User: The target is a bacterial four helix bundle protein.

Target sequence: MQDFRNLEVWKLAHQFTLIVYEVTKVFPGDERFGLVSQLRRASCSIGSNLAEGCGRGSDADFARFVQMSQGSASEVDYQLLLSRDLGFLPDEEYQTITEKLGSTRRMLNALLSRLRKS

Starting minibinder: MSKPNKRQVKNLSKTVKNLVKRLPPEQAARLKAAMDKVAAGFERQDEQNVPPSEQDNADLIALLRLMREARAQ

All structures and outcomes here are computed predictions, and none has been checked by experiment.

Does R65M make this a better binder?

Model: No, it is predicted to be a much worse one. Binder Arg65, on helix 3, forms a salt bridge with target Glu22. Methionine still rests against Glu22 but cannot pair with its charge, and binder Arg68 shifts its own bridge from Glu22 to target Glu93. Leaving Glu22 without those partners probably explains the loss.

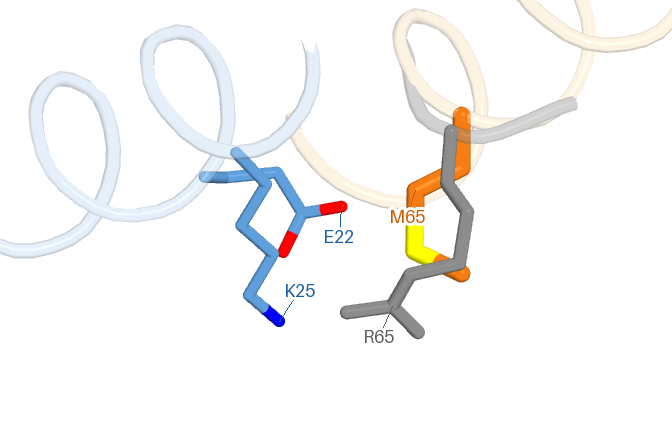
R65M beside target Glu22 and Lys25, with the old side chain gray, the new one orange and target residues blue. These views use one predicted model apiece and draw its polar contacts as dashes; a bond that most other predictions lack is treated as absent in the text.

User: In the model, does P4R/R7K/N57D tighten or loosen the complex?

Model: It loosens the modelled complex. Binder Arg4 takes over the salt bridge to target Glu99 that position 7 gives up, but sits near the target's positive Arg106. Binder Asp57 pairs with target Lys100 yet loses asparagine's hydrogen bond to the target Gln15 backbone. Any of these changes could be responsible.

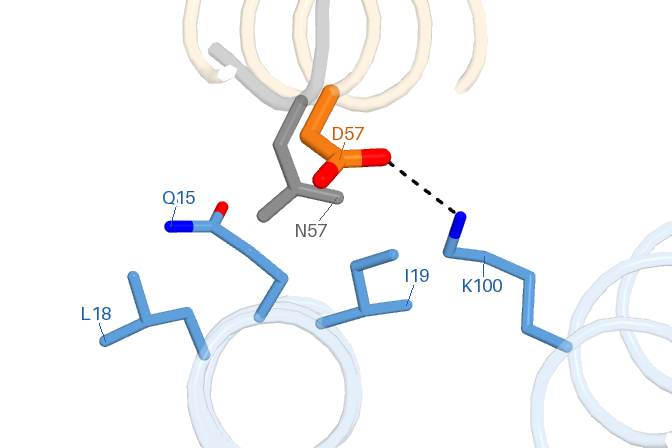
N57D among target Gln15, Leu18, Ile19 and Lys100.

User: I only have budget for mutants that improve binding. Does L60S qualify?

Model: It doesn't; predicted binding falls sharply. Binder Leu60, on helix 3, lies against target Thr96, and with serine the binder cannot be placed reliably. A small polar side chain probably removes nonpolar bulk needed here.

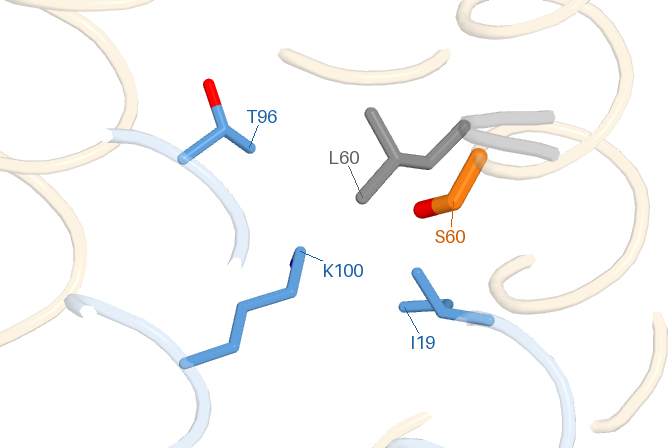
L60S with target Ile19, Thr96 and Lys100.

User: Should S53F be considered a gain-of-binding mutant?

Model: No, it is expected to lose binding. Either side chain at this binder loop position only grazes target Gln15. Elsewhere, binder Asn57 loses its hydrogen bond to target Lys100, while binder Arg68 gains contacts with target Val23 and Glu93, so no clear cause emerges.

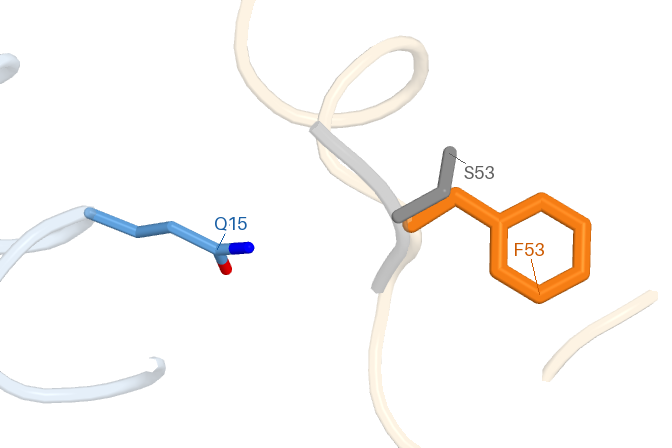
S53F near target Gln15.

User: In which direction does L12A/R65M/R68Y push binding?

Model: Steeply downward in the prediction, with no dependable bound arrangement. The mutant removes both binder arginines that pair with target Glu22 and shortens binder Leu12, which skims target Thr96. R65M is damaging alone, so what the other changes add is unclear.

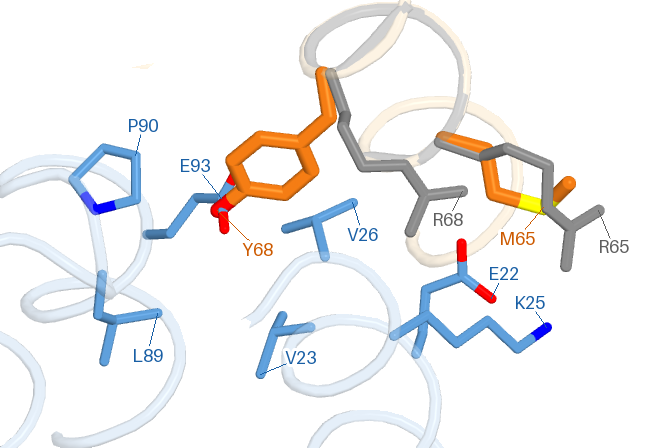
R68Y and R65M, laid onto the earlier design's pose, near target Glu22, Lys25, Val26 and Glu93.

User: Does P51I make the binder better?

Model: Yes, it is predicted to be far better. Pro51, in the binder loop before helix 3, hardly reaches target Glu8, whereas isoleucine nestles against target Glu8, Lys11 and Leu12. Its branched hydrocarbon probably covers the leucine and the nonpolar stems of the charged residues. This mutant becomes the working design.

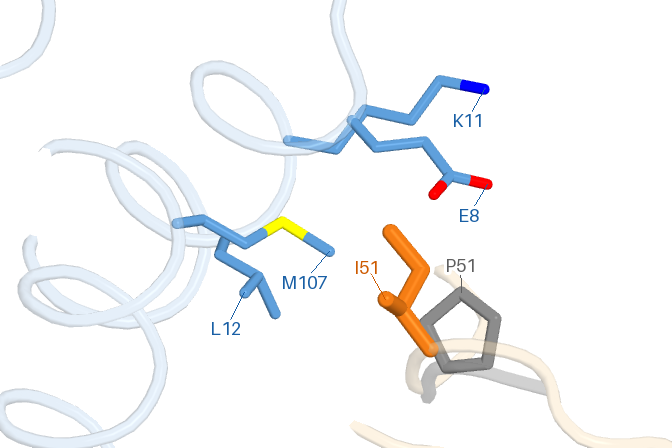
P51I with target Glu8, Lys11, Leu12 and Met107.

User: Does P4S/N11A/L60F tighten or loosen that complex?

Model: It tightens the modelled complex, and all three changes join the working design. Binder Phe60 keeps leucine's contact with target Thr96 and extends to Ile19 and Lys100, suggesting room for a larger nonpolar group. On binder helix 1, Ser4 hydrogen-bonds to target Glu99 and Ala11 meets target Glu92, where their predecessors made only glancing target contacts. Binder Gln8 also replaces Asn57 in hydrogen-bonding to target Lys100. No single change can take the credit.

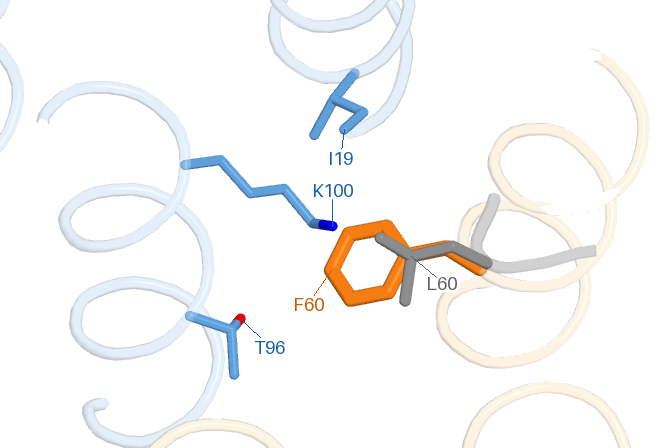
L60F among target Ile19, Thr96 and Lys100.

User: Does D56E earn a place in my budget?

Model: It doesn't; predicted binding is essentially flat. Neither acidic side chain at this helix 3 position holds a lasting contact with the target, so the working design keeps Asp56.

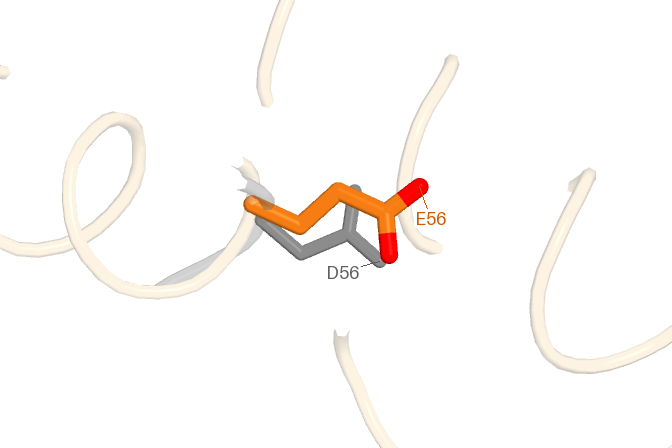
D56E, with no target residue close enough to be drawn.

User: Does S2N/T15G/R68Q count as a gain-of-binding mutant?

Model: Yes, it gains predicted binding and becomes the working design. Binder position 2 still has no stable target contact, Gly15 largely gives up threonine's contact with target Glu92, and binder Gln68 stays against target Val26 without arginine's salt bridge to Glu22. These are mostly losses, so the contacts do not explain the gain.

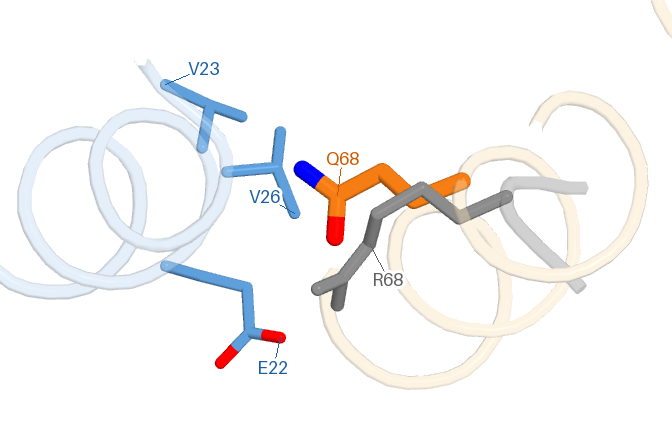
R68Q beside target Glu22, Val23 and Val26.

User: Which way does A11E/R65V/M67Q move binding?

Model: Downward, by prediction. Binder Glu11 keeps alanine's contact with target Gln95 but brings a negative charge near target Asp91. Binder Val65 loses the salt bridge to target Glu22, while position 67 remains marginal. Both the repulsion and the lost charge pair may contribute.

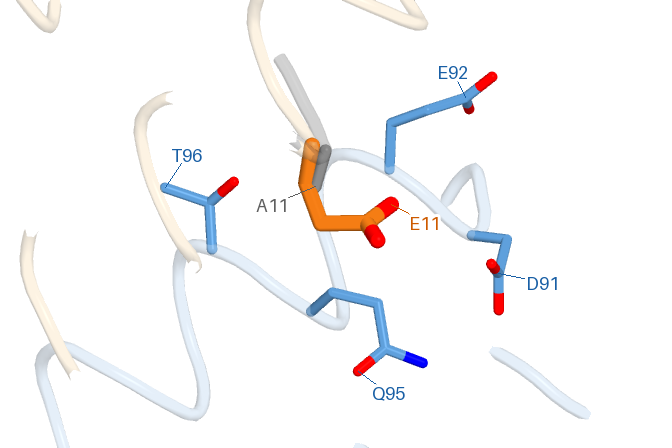
A11E near target Asp91, Glu92, Gln95 and Thr96.

User: Is the binder any better with L12V?

Model: No, it is predicted to be about the same. Binder Leu12 leans on target Thr96, while Val12 makes a backbone hydrogen bond to it. This helix 1 position seems to tolerate the shorter side chain, but the working design retains leucine.

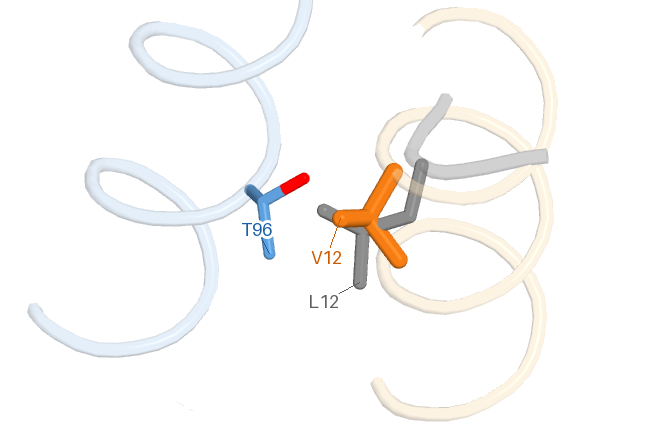
L12V next to target Thr96.

User: Is the complex tighter or looser with Q8R/R65E/Q68R?

Model: Much looser in the model. Binder Glu65 faces target Glu22 with a like charge where there was a salt bridge. Binder Arg8 trades glutamine's hydrogen bond to target Lys100 for bonds to target Ser103 and the Glu99 backbone, and lies near the target's positive Lys100 and Arg106. Binder Arg68 simply stays on target Val26. Repulsion at both sites is a plausible cause.

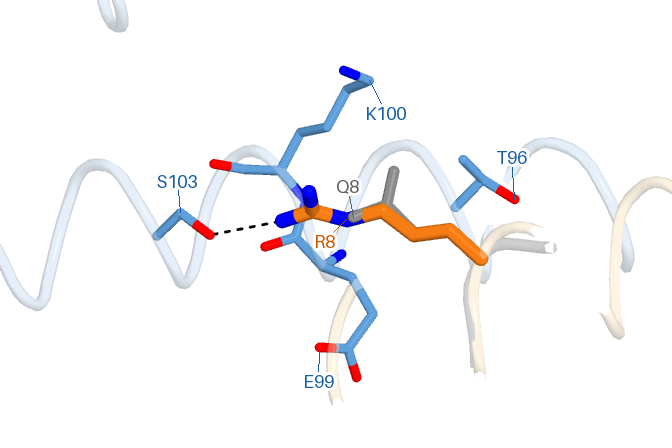
Q8R among target Thr96, Glu99, Lys100 and Ser103.

User: If I pay only for improved binding, does F60Y/M67I/Q68I qualify?

Model: It doesn't; computed binding goes down. Binder Tyr60 keeps the ring's contacts and adds a hydrogen bond to target Thr96, while the isoleucines touch much what their predecessors did. Binder Asn57, however, loses its bond to the target Gln15 backbone. That loss, or the cost of burying a hydroxyl, may matter, though the changes cannot be separated.

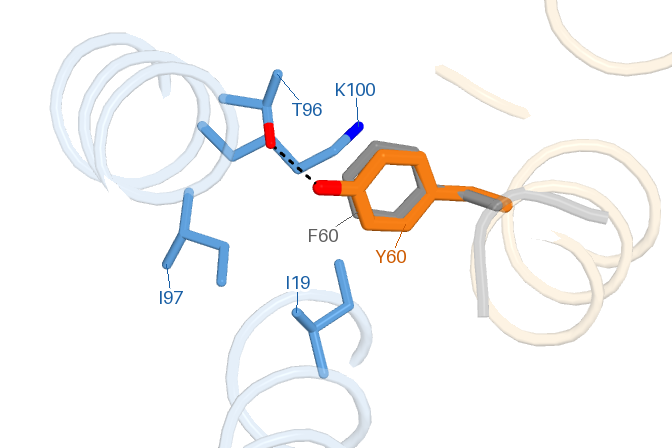
F60Y with target Ile19, Thr96, Ile97 and Lys100.

User: Should I regard F42E/I51M/Q68W as a gain of binding?

Model: No, it brings a large predicted loss. Glu42, on binder helix 2, forms a salt bridge with target Lys100, which phenylalanine only brushed. Binder Met51 keeps isoleucine's partners and adds target Met107, and binder Trp68 remains on target Val26. These contacts do not account for the result; possibly a charge in place of Phe42 unsettles the binder's own fold.

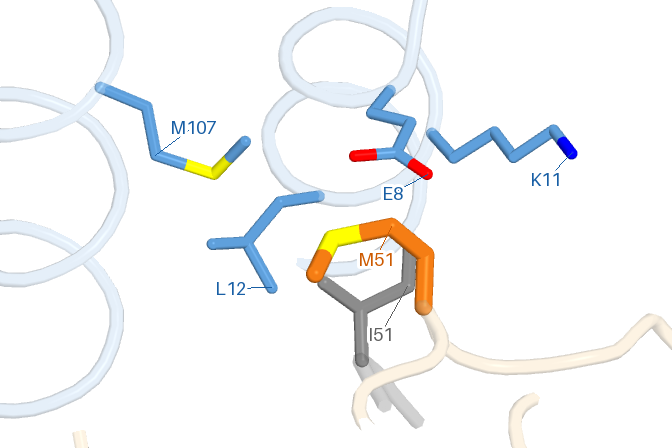
I51M beside target Glu8, Lys11, Leu12 and Met107.

User: In which direction does K14R/N57F/Q68R send binding?

Model: Downward, according to the model. Binder Phe57 reaches target Leu12, but its ring cannot make asparagine's hydrogen bond to the target Gln15 backbone, and binder Pro52 loses its backbone bond to Gln15 too. Binder Arg14 stays peripheral, while Arg68 gains a salt bridge to target Glu93 and bonds to the target backbone at Glu22 and Val23. The losses around Gln15 may outweigh those additions.

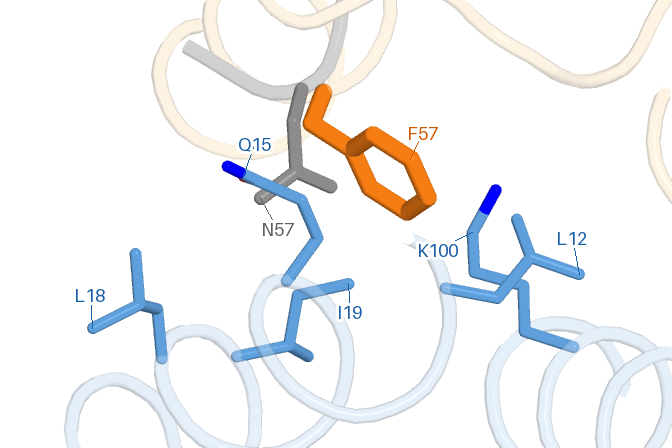
N57F among target Leu12, Gln15, Leu18, Ile19 and Lys100.

User: Does Q8K/I51N/N57Y tighten or loosen the hold on the target?

Model: It greatly loosens the modelled hold. Polar Asn51 in the binder abandons the patch of target Glu8, Lys11 and Leu12. Binder Tyr57 touches more of the target but lacks the bond to its Gln15 backbone. Binder Lys8 loses the bond to target Lys100, and binder Ser4 and Arg7 let go of target Glu99. The damage is probably shared among these sites.

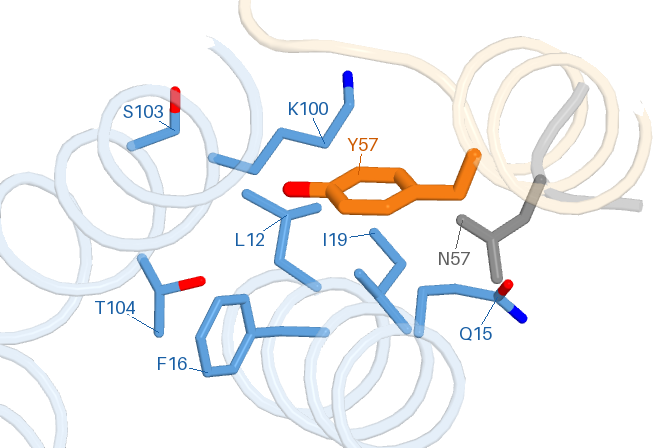
N57Y with target residues including Leu12, Gln15, Ile19 and Lys100.

User: Does L64F/M67R/R71L make the cut for my budget?

Model: It doesn't; predicted binding drops a long way. Binder Arg71, late in helix 3, rests on target Pro90 and pairs with target Glu92 and Glu93, whereas leucine scarcely reaches Pro90. Binder Arg67 picks up both glutamates, and Phe64 sits more fully on target Val23 and Glu93 than leucine did. These contacts may not substitute for Arg71's, or the new side chains may carry costs of their own.

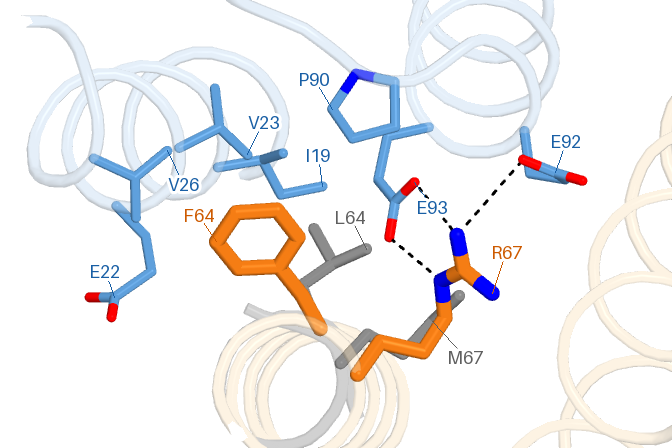
L64F and M67R near target Val23, Pro90, Glu92 and Glu93.

User: Is Q8L/N18R/N57H a gain-of-binding mutant?

Model: No, it is expected to lose binding heavily. Binder Arg18 turns a faint contact with target Glu92 into a salt bridge, but binder Leu8 cannot hydrogen-bond to target Lys100. Binder His57 loses the bond to the target Gln15 backbone and contacts target Leu18 in place of binder Ile61. The missing amide hydrogen bonds are a likely factor.

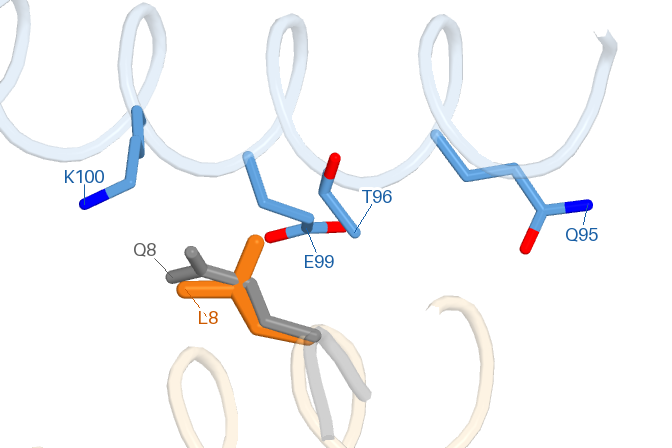
Q8L beside target Gln95, Thr96, Glu99 and Lys100.

User: Which design comes out best overall?

Model: The working design carrying S2N/P4S/N11A/T15G/P51I/L60F/R68Q. It is predicted to bind far better than the start, with a confidently modelled interface.

Its sequence: MNKSNKRQVKALSKGVKNLVKRLPPEQAARLKAAMDKVAAGFERQDEQNVIPSEQDNADFIALLRLMQEARAQ

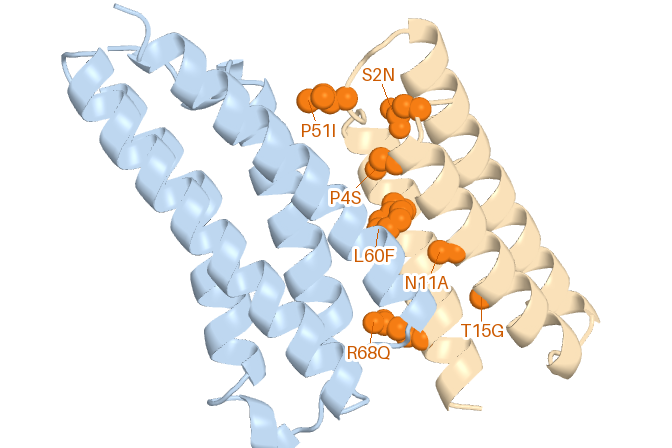
The whole final complex, with the target pale blue, the binder pale orange and side chains that differ from the start as orange spheres.

User: What does this target want from a binder?

Model: The predictions favor nonpolar contacts flanked by well-placed polar groups. The clearest gain is isoleucine at binder position 51, against target Glu8, Lys11 and Leu12. Binder position 60 appears to need nonpolar bulk, with phenylalanine spanning target Ile19, Thr96 and Lys100, while binder Ile61 covers target Leu18 and Ile19.

They also favor binder arginines opposite the target's acids: Arg65 for Glu22, Arg71 for Glu92 and Glu93, and Arg7 for Glu99. Neutral amides suit binder positions 8 and 57, bonding to target Lys100 and the Gln15 backbone. Of these polar residues, only Arg65 is tested alone, so the others are less certain.

The models disfavor small polar residues at binder positions 51 and 60, replacing Asn57, removing the charge at 65, and placing like charges near target Glu22, Asp91, Lys100 or Arg106. Extra contacts alone are a poor guide, since several mutants add them and still lose predicted binding.